The surface this binder covers combines a helix, a stretch of strand and nearby loops on a YCII-related domain-containing protein. The binder is a nanobody, whose binding loops are CDR1, CDR2 and CDR3. Every structure and binding effect described here is a computational prediction, not a measurement.

Target sequence: MAYFVVTFGRGPRWSPDCPRRARDGWDEHAAFMDGLVRRGVVLLGGPLGDDVDEGPALVLVAADDAQAAASAFRGDPWHGTVLVTERVTRWTLWLGEPPAPA

Starting nanobody: QVQLVESGGALVQPGGSLRLSCAASGFDIDLFPTRWYRQAPGKEREWVAGMGAGSDETSYEDSVKGRFTISRDDARNTVYLQMNSLKPEDTAVYYCNVVVDGDYWGQGTQVTVSS

Backbone model:
Amino acid sequence: MAYFVVTFGRGPRWSPDCPRRARDGWDEHAAFMDGLVRRGVVLLGGPLGDDVDEGPALVLVAADDAQAAASAFRGDPWHGTVLVTERVTRWTLWLGEPPAPA
Amino acid sequence: QVQLVESGGALVQPGGSLRLSCAASGFDIDLFPTRWYRQAPGKEREWVAGMGAGSDETSYEDSVKGRFTISRDDARNTVYLQMNSLKPEDTAVYYCNVVVDGDYWGQGTQVTVSS
Repeated sequence: MAYFVVTFGRGPRWSPDCPRRARDGWDEHAAFMDGLVRRGVVLLGGPLGDDVDEGPALVLVAADDAQAAASAFRGDPWHGTVLVTERVTRWTLWLGEPPAPA
Repeated sequence: QVQLVESGGALVQPGGSLRLSCAASGFDIDLFPTRWYRQAPGKEREWVAGMGAGSDETSYEDSVKGRFTISRDDARNTVYLQMNSLKPEDTAVYYCNVVVDGDYWGQGTQVTVSS
């Protein structure tokens, strides 16, 4: 078990004139991500920066390796469409404690 | 174990075409962004083209736009760089790159464009 920081950027179906939560498939995306939180796969997540509608998103993942961390999002209707995975980075936690699963 | 193996580099005349291949093992190529870089002798490695994870969205350095095309074959776990209208300035060692848990690079394949 390790921790990974997964960063998402804009995918090919990203619309720049739309609040994040109003984009097509938001309800299905949110339900998928909530499921990952309930299962303890995603520990934290949300948009980065001051513009929550247009900025990249970052998610903290508990997984055995980078492949497992990246593959966790394949069932998300936004994966490869509204969002794309930009980076998966192992994070060795030396300070603090990771959030407990929901 | 993550490995990348480039192939397809050759000597070609100006205006010619080549297709480079990058065969990946140890991970699924569609899960991570993939990129091509190149390095001419005595120069820094420069980004050439990129492809997003789980999508067909592509991006290119300005000097290769319209001439080079990056693509991915998920069944073969392979990334390609189709290079058309080659110029002497394209002469370099070409590398594919993926960031899985860190940066991974192949050993490179030499492209030489000369008359």

Numbering runs sequentially along each chain, not by an antibody scheme. Each round mutates the current lead, the best binder so far, and is judged against it.

Problem: Could F27G with D101E give the binder a tighter hold on the target?

Solution: No, a looser hold is predicted, with no reliable pose. In CDR1, F27 only grazes target Q67, while D101 in CDR3 hydrogen-bonds to the backbone of target R90. Glycine may loosen the loop, or the longer glutamate may overshoot that bond.

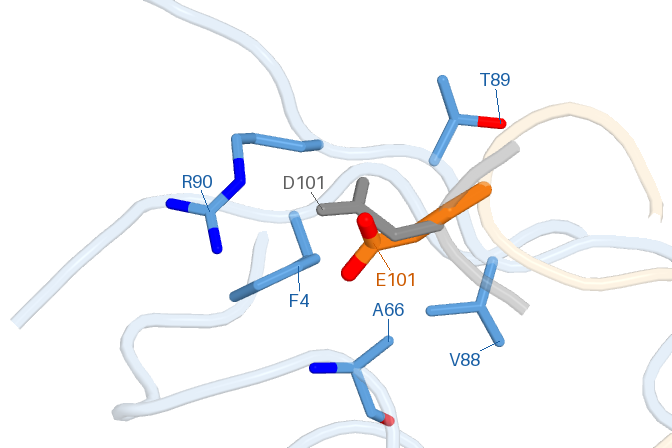
D101E near target V88, T89 and R90, with the old side chain gray, the new one orange and target residues blue. Each close-up shows one of several predicted models, with close polar atoms joined by dashes; the text goes by what most predictions agree on, which may be fewer bonds.

Problem: Do F32H and A53M make this binder stickier?

Solution: No, it is predicted to be far less sticky, and its placement becomes uncertain. The lead's F32 (CDR1) lies against target A66, Q67, A70 and V88, a largely nonpolar patch that may suit histidine poorly. Methionine may also crowd the spot where A53 (CDR2) meets target T85.

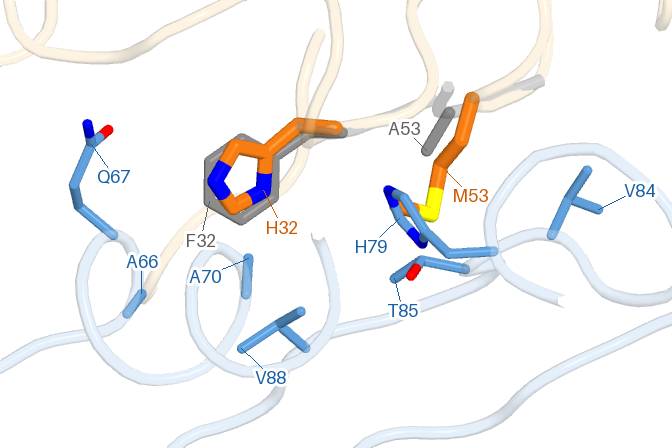
F32H and A53M overlaid on the lead's pose, near target A70, T85 and V88.

Problem: After D28E, R35W and S55L, how well does this binder bind?

Solution: Probably far less well, with no dependable pose. In the lead, D28 (CDR1) hydrogen-bonds to target Q67 and forms a salt bridge with R74, a geometry glutamate might not keep. Binder R35 (CDR1) sits near the like-charged target R87, and S55 (CDR2) rests on target P12 and G80. Any relief from removing that charge evidently fails to compensate.

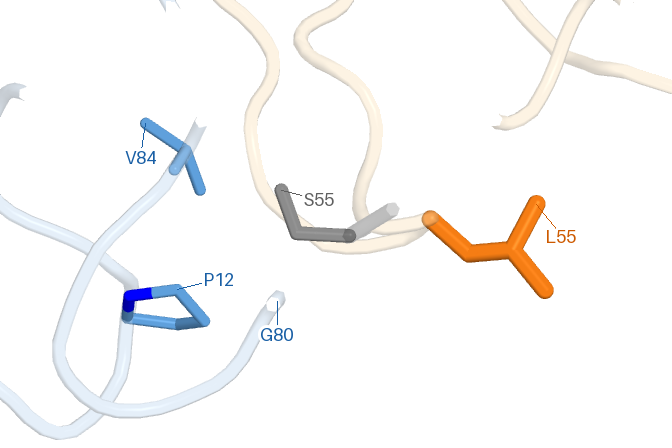
S55L overlaid on the lead's pose, near target P12, G80 and V84.

Problem: Tell me if F32G, A53Y and V100I together compromise binding.

Solution: Yes, predicted binding is badly compromised, and no clear pose emerges. Glycine removes the binder's ring from target A70 and V88, while tyrosine adds bulk beside target T85. Either seems more disruptive than enlarging V100 (CDR3), which only brushes target A66 and V88.

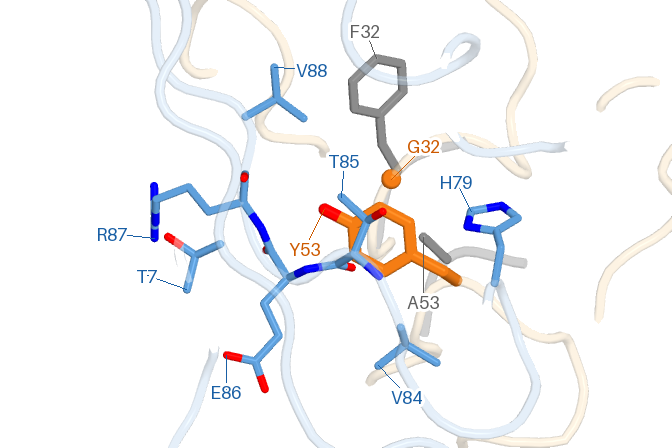
F32G and A53Y overlaid on the lead's pose, near target T85 and V88.

Problem: True or false: D28Q with A53Y changes binding very little.

Solution: False; predicted binding deteriorates sharply, leaving the pose unresolved. Glutamine can hydrogen-bond but lacks the charge that pairs binder D28 with target R74. Tyrosine may again be too large beside target T85, though neither mutation is tested alone.

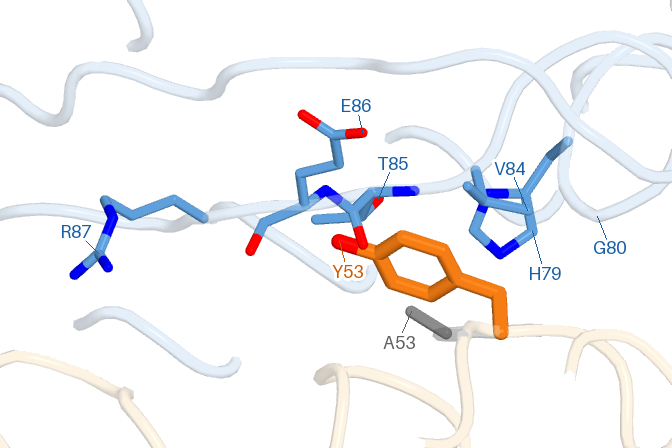
A53Y overlaid on the lead's pose, near target V84, T85 and E86.

Problem: Could F32Y with G54V give the binder a tighter hold?

Solution: No, a much looser hold is expected, without a trustworthy pose. Tyrosine keeps the ring but brings a hydroxyl to the patch around target A70 and V88. Binder G54 (CDR2) skims target H79 and G80, where a branched valine might strain the loop.

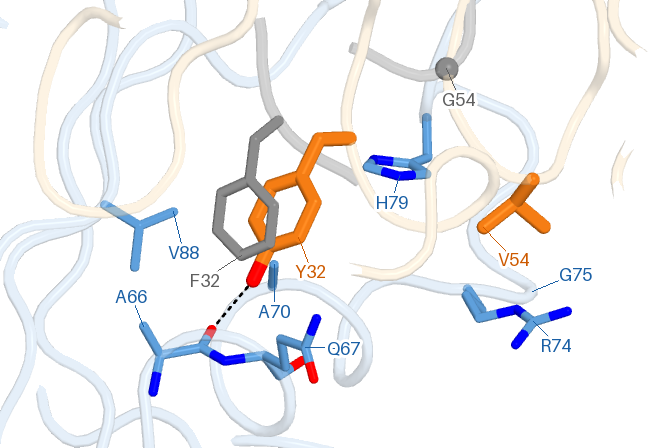
F32Y and G54V near target A70, H79 and V88.

Problem: Do D28Q and D101T make this binder stickier?

Solution: No, far less sticky, in a prediction that settles on no pose. The binder gives up two carboxylates, one facing target Q67 and R74, the other the backbone of R90. Neutral side chains probably replace them poorly.

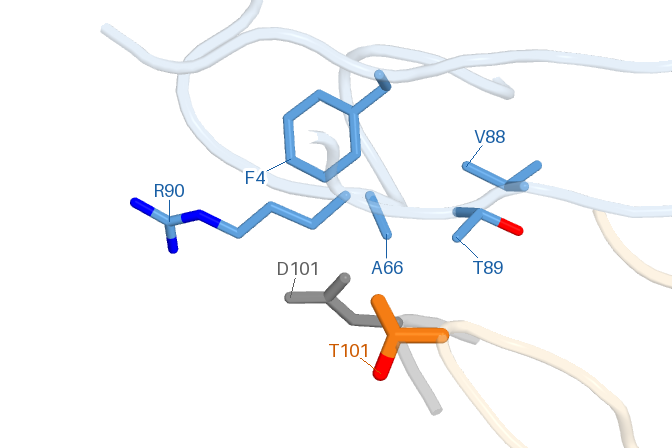
D101T near target V88, T89 and R90.

Problem: After S55T and V99P, how well does this binder bind?

Solution: Probably better than before, so both mutations enter the lead. In CDR3, V99 scarcely reaches target R87, whereas P99 packs against it. The backbones of binder P99 and D101 now hydrogen-bond with that of target V88, and binder D103 gains a salt bridge to R87. Proline may be shaping the loop to lie along the strand, although its effect is not isolated. Meanwhile, binder T55 keeps target P12 but loses G80, and F32 loses target A66 and Q67.

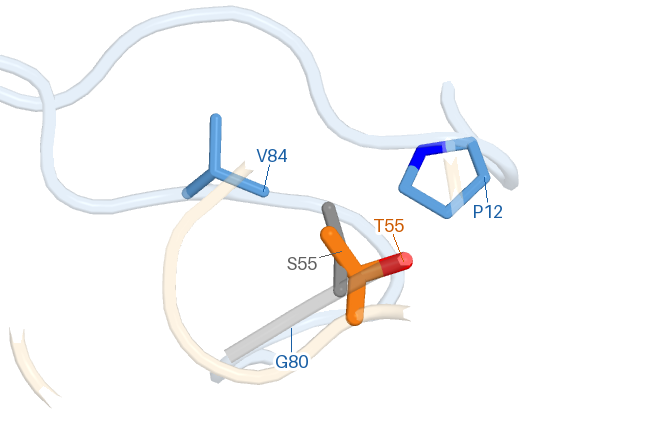
S55T near target P12, G80 and V84.

Problem: Tell me if F27I with V100I compromises binding.

Solution: It doesn't; it strengthens predicted binding, and both are kept. Binder I27 grazes target Q67 just as phenylalanine does. I100 adds a light touch on target R87 to those on A66 and V88, and binder D101 gains a backbone hydrogen bond to R87. A slightly better seating of CDR3 is one plausible explanation.

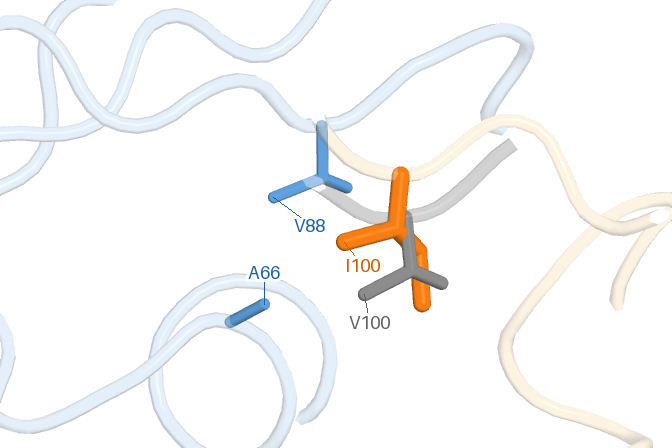
V100I near target A66 and V88.

Problem: True or false: G26S, D28L and G52P together change binding very little.

Solution: False; predicted binding deteriorates. Binder L28 keeps its backbone bond and packing with target Q67, but loses the side-chain hydrogen bond and the R74 salt bridge. Replacing glycines that make no steady contact, S26 (CDR1) brushes target Q67 and P52 (CDR2) packs against V84. Binder L31 and F32 gain packing around target Q67, but contacts from L31 to target A70, A53 to T85 and T55 to P12 disappear. The lost charge pair is a likely cost.

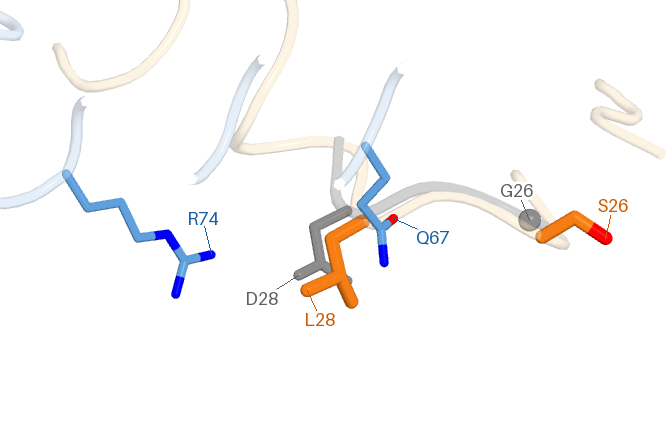
G26S and D28L near target Q67 and R74.

Problem: Could D28S with D101Y give the binder a tighter hold?

Solution: No, the predicted hold is far looser and the pose uncertain. Serine cannot form a salt bridge with target R74. Binder D101 now bonds to target R87, V88 and R90, and a bulky tyrosine could disturb that network.

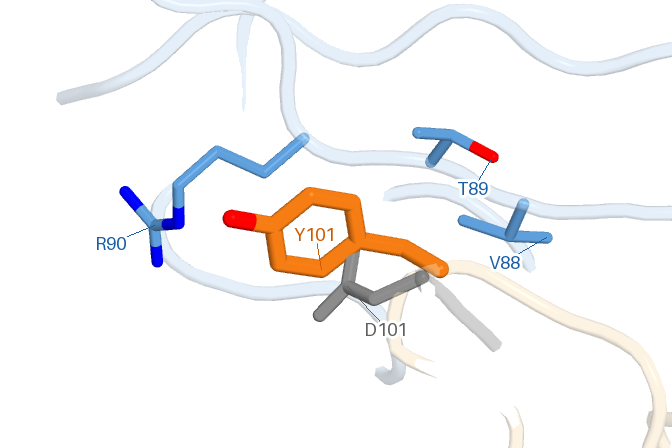
D101Y overlaid on the lead's pose, near target V88, T89 and R90.

Problem: Do I27F and A53G make this binder stickier?

Solution: No, it is computed to be much less sticky. The restored F27 still just grazes target Q67. G53 trades alanine's packing on target T85 for glancing contacts with H79, G80, V84 and T85. Binder T55 gains target G80 and V84, and G102 gains a backbone bond to target R87, so the contacts hardly explain a drop this large. Losing the methyl group and loosening CDR2 may contribute.

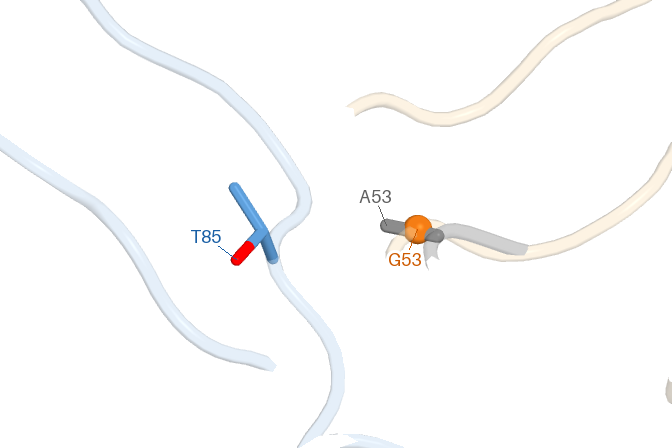
A53G beside target T85.

Problem: After G26S, G52P and G102D, how well does this binder bind?

Solution: Probably better than before, and all three join the lead. Binder S26 again brushes target Q67, P52 fills space against V84, and T55 regains G80. Position 102 in CDR3 makes no steady contact as glycine or aspartate, so contacts reveal no role for it. The earlier round with G26S and G52P starts from the same lead, which points to D28L as its liability, though G102D could also be helping here.

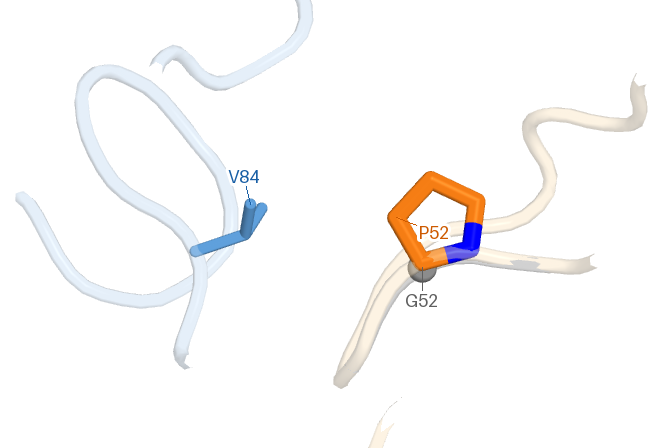
G52P beside target V84.

Problem: Tell me if D30A, L31Q and P33Y together compromise binding.

Solution: Yes, severely, according to a prediction with no firm pose. All three alter CDR1 contacts: D30 forms a salt bridge with target R74, L31 lies on A70, S71 and R74, and P33 rests on T85 and E86. Lost charge, added polarity and extra bulk could each be responsible.

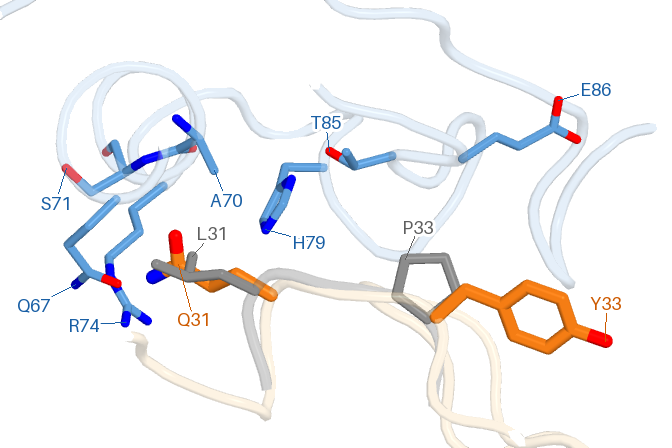
L31Q and P33Y overlaid on the lead's pose, near target A70, R74, T85 and E86.

Problem: True or false: P33Y with R35W changes binding very little.

Solution: False; predicted binding falls steeply, and the binder cannot be placed reliably. Tryptophan removes the like charge near target R87, but two large rings may not fit along the strand. Losing proline could also reshape CDR1.

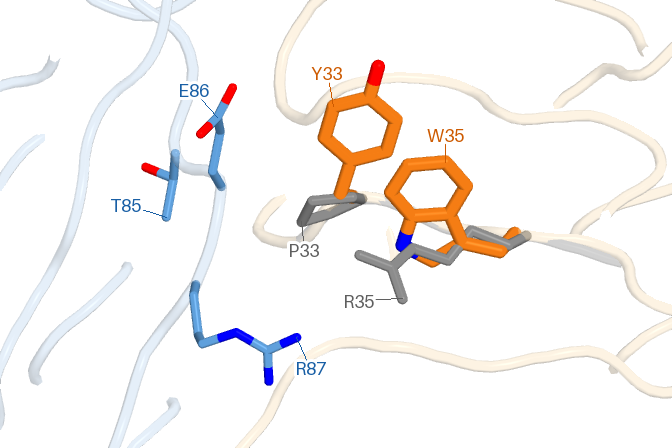
P33Y and R35W near target T85, E86 and R87.

Problem: Could G54S with E57S give the binder a tighter hold?

Solution: No, the predicted hold stays similar, and neither is kept. Where binder G54 only skims target G80, serine hydrogen-bonds to and packs against H79. Shortening E57 (CDR2), however, leaves just a light touch on target P12. The effects may cancel, or both may be small.

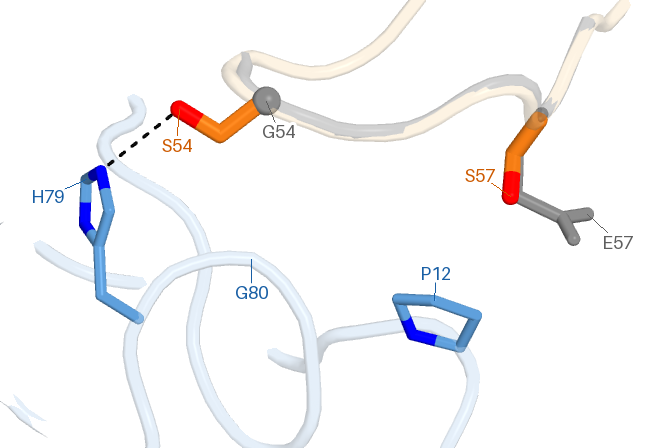
G54S and E57S near target P12, H79 and G80.

The best design overall carries G26S, F27I, G52P, S55T, V99P, V100I and G102D. It is predicted to bind far better than the start, with a confidently modelled interface.

Final nanobody: QVQLVESGGALVQPGGSLRLSCAASSIDIDLFPTRWYRQAPGKEREWVAGMPAGTDETSYEDSVKGRFTISRDDARNTVYLQMNSLKPEDTAVYYCNVPIDDDYWGQGTQVTVSS

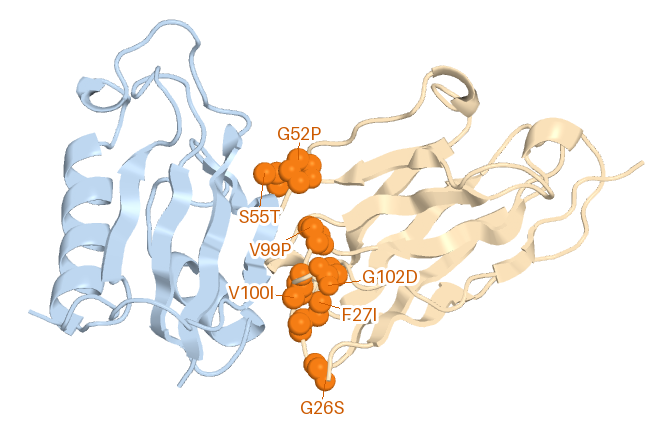
The whole final complex, with the target pale blue, the binder pale orange and side chains that differ from the start as orange spheres.

Against the target's helix, the predictions favor acidic binder residues D28 and D30 facing R74, with nonpolar L31 and F32 covering A70 and its neighbors. Along the strand, they favor compact binder residues: P33 and A53 at target T85, and P52 at V84, with T55 and E57 reaching the loop at P12. In CDR3, they favor P99 and D101 bonding to the backbone of target V88, D101 also reaching R90, and D103 pairing with R87.

Because mutations come in groups, the cautions are inferences. The predictions argue against replacing the binder's aspartates at 28 and 101, removing or adding polarity to the ring at 32, placing large aromatics at 33 and 35, and making position 53 either bulky or glycine.